Minibinder variants against ribosomal protein bL27

The binder covers a surface of large ribosomal subunit protein bL27 made of beta strands and neighboring loops, where hydrophobic side chains lie among lysines and arginines. Every structure and effect described here is computed rather than measured.

Target sequence: MATKKSGGSSCNGRDSAGRRLGIKKNGKVIPGNIIVRQRGTKFHPGRNVGMGKDHTIFAKIEGWVKFRKSVNKKTFIDILPADNIQVSA

Starting minibinder, 70 residues: HNRIEVEAFMGYREINGRPHIYFPGEAVKIDENGNVTRRPFILLMPPGTSQDEAIDAYDARLDEIFDELD

Folding the sequences together gives this model.
Amino acid sequence: MATKKSGGSSCNGRDSAGRRLGIKKNGKVIPGNIIVRQRGTKFHPGRNVGMGKDHTIFAKIEGWVKFRKSVNKKTFIDILPADNIQVSA
Amino acid sequence: HNRIEVEAFMGYREINGRPHIYFPGEAVKIDENGNVTRRPFILLMPPGTSQDEAIDAYDARLDEIFDELD
């Protein structure tokens, strides 16, 4: 059924500039970008990531957002630097 | 005992002219014998999913993948 015809959606502008994330930036952020708003520490700040007093997670540097979950079931958010060309593991 | 780490990036992909939030990622398991298993995955959200909804679904998916590898 086509009950969800979108022609008058109050959320217009979703495809406008700025809201079309991912076309040229795949998870890329700049310093100060908010990554997660949360009430508790559902996500924890990792490398290059800060957390405000309201537990908002934000980027400290320009780079790529990475989510990392480990054995403690805690999810950390890291930012991979934009110029991360030396990957030696 | 096992070392499991699940990582993903948040991105957007256009399908049929509509943007979808998606998370390309990889789960890595290193068992107690040192064997490494890598499992790539992609979580693609329906069109119109908000970032908050997508992040919640992603976190739930990470739990599922973690449990599958554990």
């Amino acid at each position: 059924m086509a009950t969800k015809k979108s022609g008058g959606s109050s959320c217009n502008g979703r495809d406008s500039a700025g809201r079309r994330l991912g076309i040229k930036k795949n998870g890329k952020v700049i310093p100060g970008n908010i990554i997660v708003r949360q009430r508790g520490t559902k996500f924890h700040p990792g490398r290059n990531v800060g957390m405000g007093k309201d537990h908002t997670i934000f980027a400290k540097i320009e780079g790529w957002v990475k989510f990392r979950k480990s054995v403690n079931k805690k999810t950390f958010i890291d930012i991979l630097p934009a110029d991360n060309i030396q990957v030696s593991a | 005992h096992n070392r499991i780490e699940v990582e993903a990036f948040m991105g957007y992909r256009e399908i049929n002219g509509r943007p979808h939030i998606y998370f390309p990622g990889e789960a890595v398991k290193i068992d107690e014998n040192g064997n490494v298993t890598r499992r790539p995955f992609i979580l693609l959200m329906p069109p119109g999913t908000s970032q908050d909804e997508a992040i919640d679904a992603y976190d739930a998916r990470l739990d599922e993948i973690f449990d599958e590898l554990d």

Each candidate applies swaps in the binder to the reference, meaning the best design so far.

Candidate 1 is Tyr12→Ile/Phe66→Ile, which one would expect to bind far more tightly than the start. The start has no reliable placement on the target. Now Ile12, on the binder's first strand, rests against target Ile23 and Lys25, while Ile66, on its helix, meets target Lys69, Ser70 and Lys73. Compact aliphatic groups may fit these sites better than rings, though neither swap is isolated. This becomes the reference.

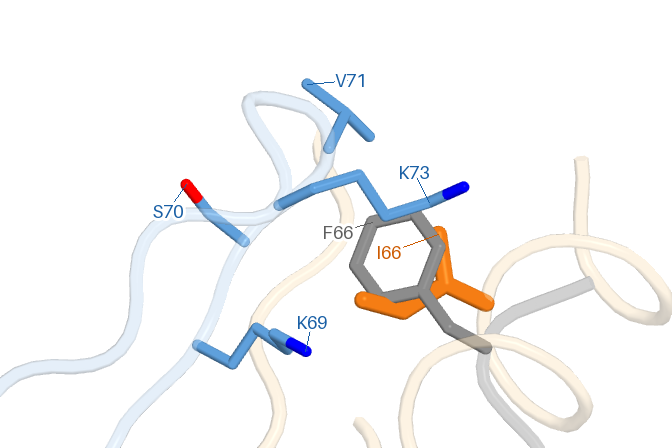
Phe66→Ile beside target Lys69, Ser70, Val71 and Lys73, with the old side chain gray, the new one orange and target residues blue. Throughout, dashed lines are the polar contacts of just the one model drawn; some don't hold up in repeat predictions, and the text doesn't count them.

For candidate 2, Ala8→Glu/Arg13→Met, the predicted binding verdict is strongly unfavorable. In the reference, binder Ala8 pairs backbone to backbone with target Phe67, while Arg13, on the same strand, has no lasting contact. The variant cannot be placed with confidence. A charged group crowding the paired strands is a plausible cause.

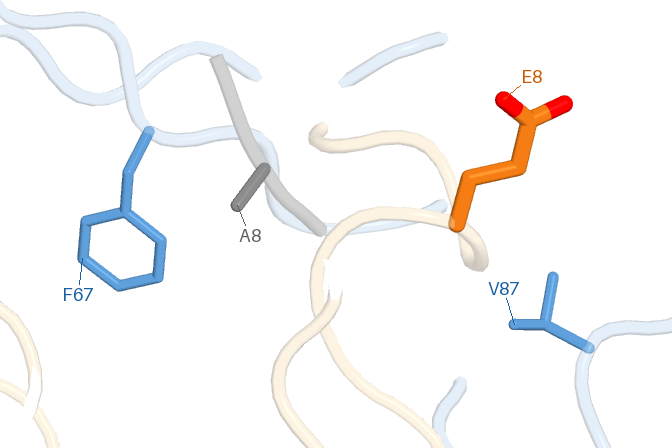
Ala8→Glu laid onto the reference pose, with target Phe67 and Val87.

With Ile4→Phe/Gly48→Leu, candidate 3, the modelled affinity falls. Binder Ile4 sits against target Val71, whereas the phenylalanine only grazes target Lys69, Ser70 and Val71, and binder Ile66 loses target Ser70. Loop position 48 makes no steady contact in either form, so a poorly seated ring seems the likelier explanation.

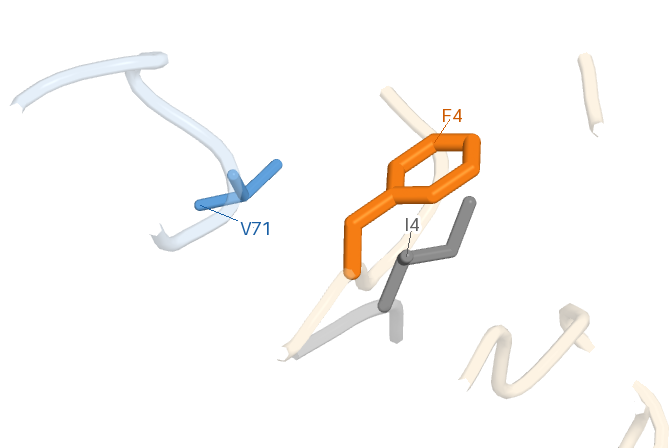
Ile4→Phe next to target Val71.

Modelling of candidate 4, Val6→Leu/Asp59→Val, places it far below the reference. Binder Val6 pairs with the backbone of target Lys69. Asp59, on the helix, forms a salt bridge to that lysine, hydrogen-bonds to target Thr75 and leans on Phe43. The variant has no dependable pose, perhaps because valine cannot supply the carboxylate's polar bonds.

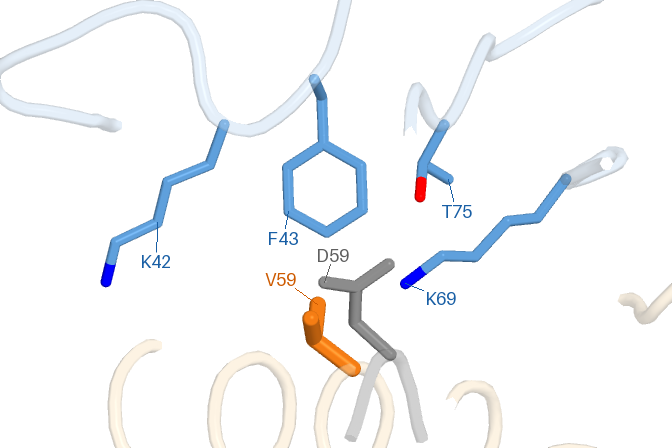
Asp59→Val among target Lys42, Phe43, Lys69 and Thr75.

Candidate 5, bearing Asp56→Glu/Leu62→Met, is predicted to stick to the target better than the reference. Both positions are on the helix. Glu56 keeps the aspartate's salt bridge to target Lys42, and Met62 only brushes target Lys69, where leucine packed. Farther off, binder Ile4 gains a backbone hydrogen bond with target Val71. The local contacts do not explain the gain. Both swaps carry forward.

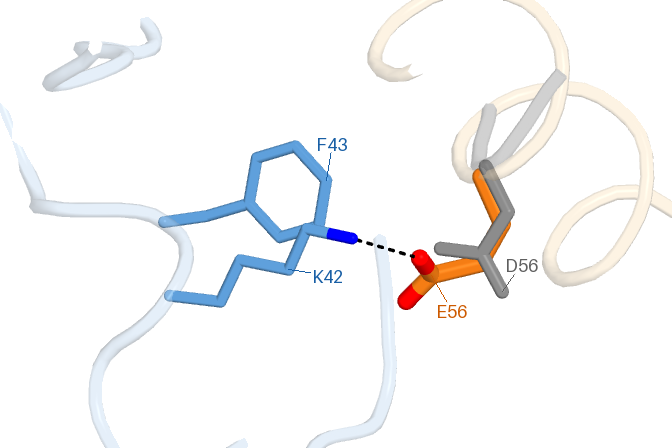
Asp56→Glu beside target Lys42 and Phe43.

Applied to the new reference, Asp63→Glu/Asp70→Ala, candidate 6, disfavors predicted binding. On the helix, Glu63 retains the salt bridge to target Lys69 and the contact with Lys73, but binder Ile66 loses Lys73. At the binder's end, Ala70 gives up a faint touch on target Val71. The longer glutamate may disturb nearby packing, or removing an acid may weaken attraction to this basic patch.

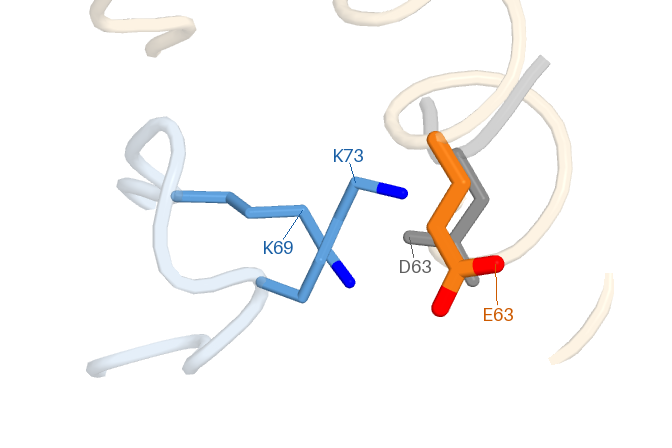
Asp63→Glu with target Lys69 and Lys73.

Candidate 7 is Gln51→Ile/Asp52→Thr, expected to bind about as tightly as the reference. The original helix residues hydrogen-bond to the target backbone, Gln51 at Ile34 and Ile35, and Asp52 at Arg37. Instead, Ile51 lies against target Gly18 and Thr52 bonds to target Asp15, while binder Ile12 trades target Ile23 for Asn26. The new contacts may offset the lost ones. The reference stays.

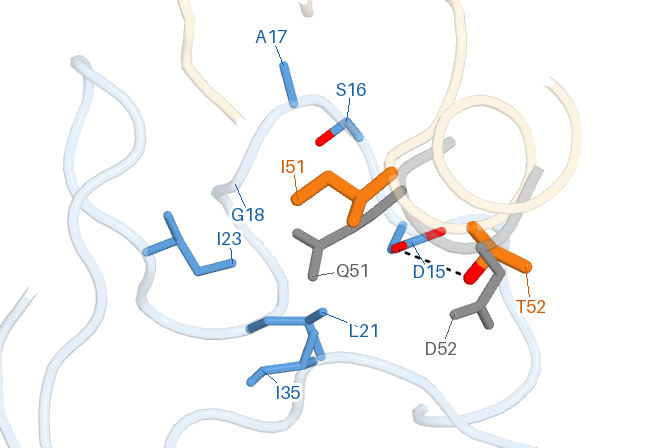
Gln51→Ile/Asp52→Thr with target residues including Asp15, Gly18, Ile23 and Ile35.

For candidate 8, Ile4→Val/Ile55→Trp, the computed verdict on binding is strongly unfavorable. Val4 keeps the backbone bond to target Val71. On the helix, Ile55 nestles among target Ile35, Val36, Phe43 and Phe67; tryptophan keeps the phenylalanines but exchanges the others for Ile23 and Thr75. Binder Met10 also loses its pairing with target Val65, suggesting that the bulky indole pries the interface apart.

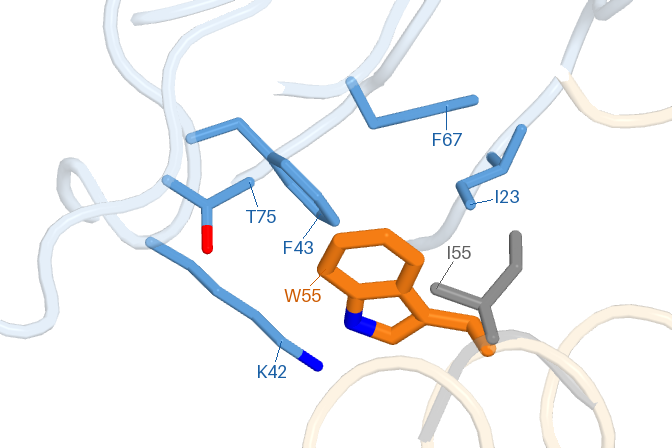
Ile55→Trp near target Ile23, Phe43, Phe67 and Thr75, with the old binder laid onto the new pose.

With Asp52→Asn/Tyr58→Leu, candidate 9, the predicted affinity rises. Asn52 preserves the hydrogen bond to the backbone of target Arg37 and adds packing against Val36 and Arg37. Leu58 touches target Phe67 as tyrosine did, and binder Met62 gains target Phe67 and Arg68, although some strand contacts lapse, including the backbone bond of binder Ile4. A neutral amide and a smaller hydrophobe may let the helix settle more snugly. Both swaps join the reference.

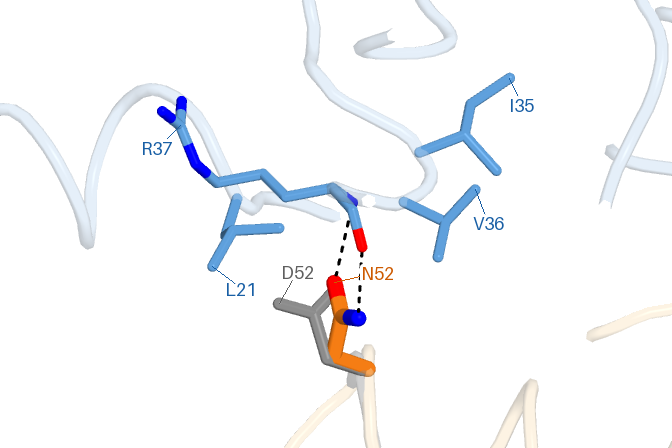
Asp52→Asn beside target Leu21, Ile35, Val36 and Arg37.

Modelling of candidate 10, Gln51→Leu/Ile55→Tyr, puts it far below the reference. Leu51 contacts target Ile23 but cannot reproduce glutamine's hydrogen bonds to the target backbone. Tyr55 bonds to the backbone of target Ile35, a residue isoleucine packed against, and binder Asn52 loses target Val36 and Arg37. As with tryptophan, a large ring at 55 may displace its neighbors.

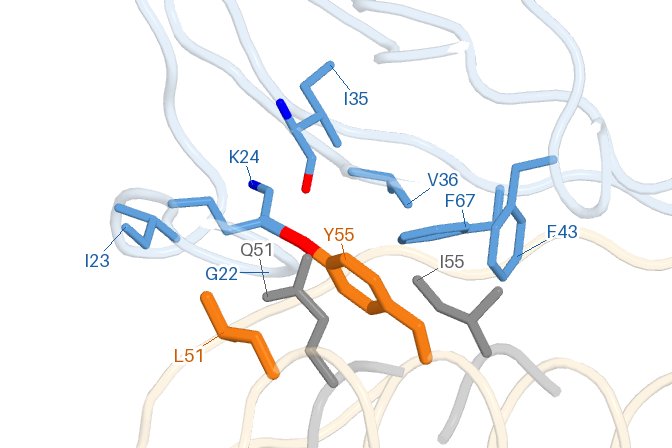
Gln51→Leu/Ile55→Tyr with target residues including Ile23, Ile35, Val36, Phe43 and Phe67.

Candidate 11, bearing Glu7→Trp/Asp59→Ile, is predicted to hold the target far worse than the reference. Trp7, on the strand, still lies against target Lys66 and Arg68, and Ile59 against target Phe43, Lys69 and Thr75. However, the salt bridges to Lys66 and Lys69 disappear, as does the hydrogen bond to Thr75. Packing alone appears a poor substitute for charge pairing here.

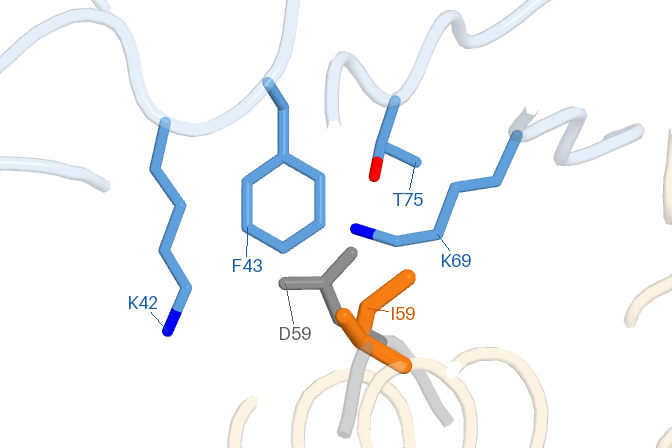
Asp59→Ile among target Lys42, Phe43, Lys69 and Thr75.

Applied to the reference, Ala8→Trp/Gln51→Val, candidate 12, strongly disfavors modelled binding. Trp8 keeps the backbone bond to target Phe67 and spreads over Phe67, Arg68, Lys69 and Thr75, but binder Met10 comes away from target Val65. Val51 scarcely reaches target Ile23 and lacks glutamine's hydrogen bonds. The added bulk at 8 may cost pairing farther along the strand.

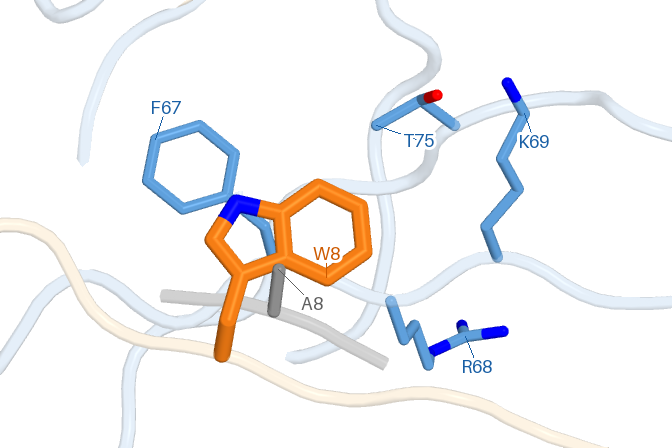
Ala8→Trp with target Phe67, Arg68, Lys69 and Thr75.

Candidate 13 is Val6→Gln/Ile66→Phe, which one would expect to bind far more weakly than the reference. The binder shifts, and position 6 loses its backbone bond with target Lys69. Where Ile66 spans target Lys69, Ser70, Val71 and Lys73, phenylalanine reaches only Lys69. This fits the poor showing of the start, which also has Phe66, though Gln6 may contribute.

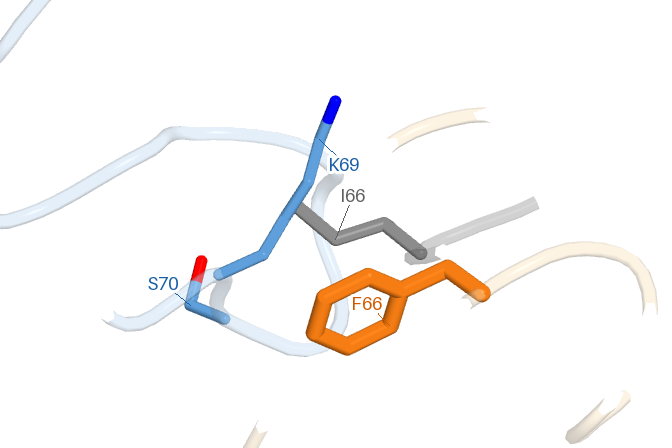
Ile66→Phe near target Lys69 and Ser70, with the old binder laid onto the new pose.

For candidate 14, Val6→Ile/Ala8→Thr, the binding prediction is strongly unfavorable. Both residues keep their backbone bonds, to target Lys69 and Phe67 respectively. Yet binder Met10 unpairs from target Val65 and touches Asn26, while binder Phe9 loses target Leu80. Even modest extra volume may keep the strand from lying flat against its partner.

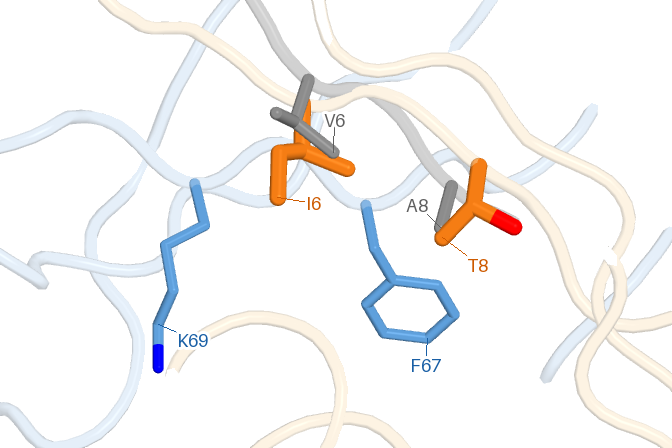
Val6→Ile/Ala8→Thr opposite target Phe67 and Lys69.

With Ala8→Trp/Asp67→Glu, candidate 15, the computed affinity drops sharply. Trp8 stays paired with target Phe67, but the pose moves and binder Met10 again loses target Val65. Near the helix end, Asp67 forms a salt bridge with target Lys73, whereas Glu67 finds no stable partner despite its equal charge. Either crowding or the lost bridge could be responsible.

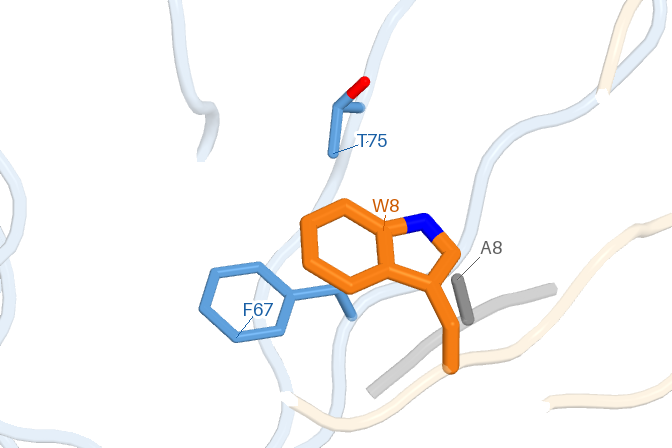
Ala8→Trp beside target Phe67 and Thr75.

Modelling of candidate 16, Gln51→Met/Glu56→Asp, places it roughly level with the reference. Met51 replaces hydrogen bonds with packing against target Gly18, Ile23 and Ile35. Asp56 makes a salt bridge to target Lys42, which Glu56 only skims in this reference. Binder Asn52 and Ile55 shed some packing, so gains and losses may cancel. Neither swap is kept.

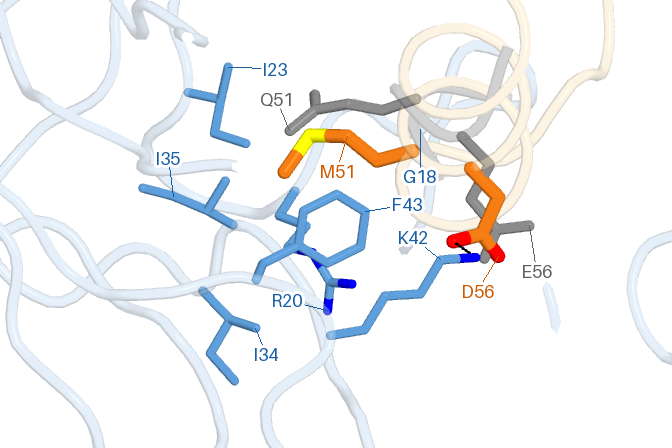
Gln51→Met/Glu56→Asp with target residues including Gly18, Ile23, Ile35, Lys42 and Phe43.

Candidate 17, bearing Ala8→Thr/Asp59→Glu, is predicted to stick far less well than the reference. Glu59 retains the salt bridge to target Lys69 and the bond to Thr75, but loses aspartate's backbone hydrogen bond to Lys69 and its contact with Phe43. Thr8 stays paired with target Phe67 and packs against it, while binder Met10 loses packing on target Val65. Both sites may be short of room.

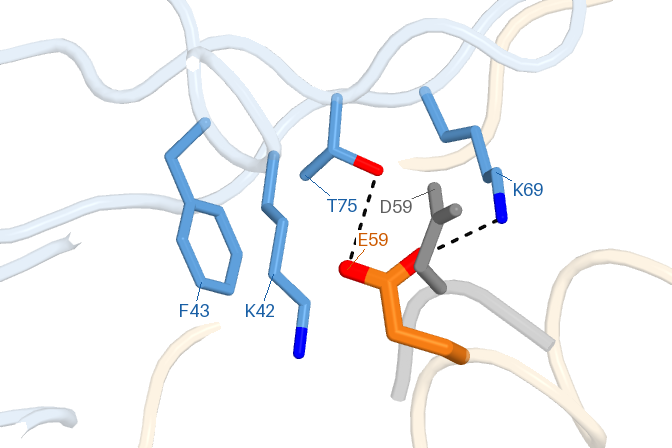
Asp59→Glu among target Lys42, Phe43, Lys69 and Thr75.

Applied to the reference, Ala8→Trp/Ile66→Leu, candidate 18, strongly disfavors predicted binding. Trp8 again covers target Phe67 through Lys69 and Thr75, the binder shifts, and its Met10 unpairs from target Val65. Leu66 only grazes target Ser70 and Val71, losing isoleucine's lysine contacts. Leucine's own effect is uncertain, since every Trp8 candidate fares badly.

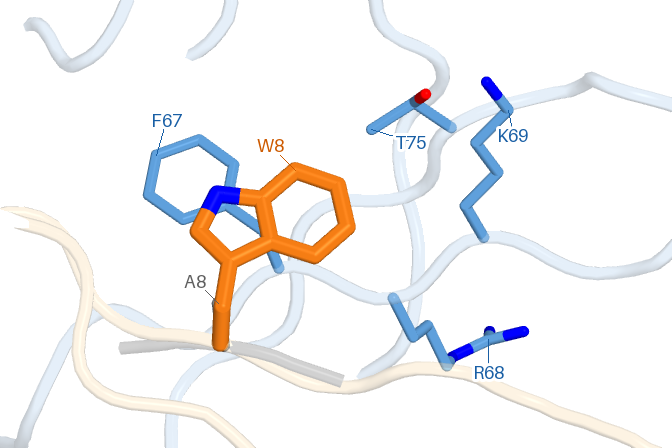
Ala8→Trp against target Phe67, Arg68, Lys69 and Thr75.

The best design overall is candidate 9, which carries Tyr12→Ile/Asp52→Asn/Asp56→Glu/Tyr58→Leu/Leu62→Met/Phe66→Ile. Its interface is confidently modelled, and it is predicted to bind far better than the start.

Final sequence: HNRIEVEAFMGIREINGRPHIYFPGEAVKIDENGNVTRRPFILLMPPGTSQNEAIEALDARMDEIIDELD

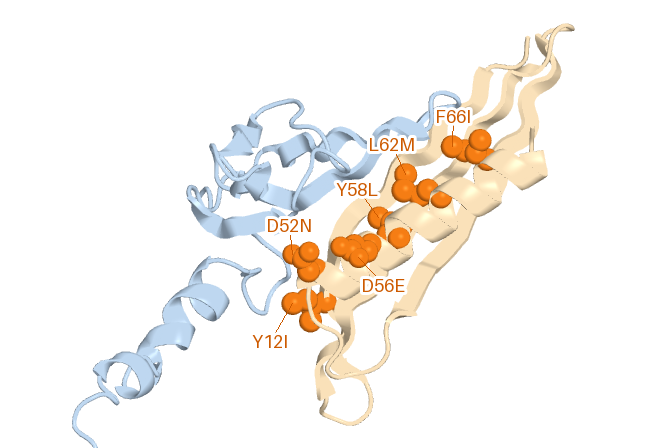
The final complex, with the target pale blue, the binder pale orange and side chains that differ from the start as orange spheres.

The predictions favor a binder that lays a strand along the target's, pairing binder positions 6, 8 and 10 with target Lys69, Phe67 and Val65. They favor valine at 6 and alanine at 8: every candidate with something larger at either does far worse, although each carries a second swap. Isoleucines at binder 4 and 12 flank this pairing, and Glu7 meets target Lys66.

On the binder's helix, the predictions favor aliphatic side chains: Ile55 in the hollow formed by target Ile35, Val36, Phe43 and Phe67, Leu58 and Met62 over Phe67, and Ile66 against the stretch from target Lys69 to Lys73. Short acids suit those lysines, with aspartate at binder 59, 63 and 67. Binder Gln51 and Asn52 offer amides to the target backbone, though 51 can be hydrophobic in some combinations, and 56 appears to accept either acid. The changes to avoid are aromatic rings at 4, 55 and 66, added bulk at 6 and 8, and removing or lengthening the aspartates that face target Lys69 and Lys73.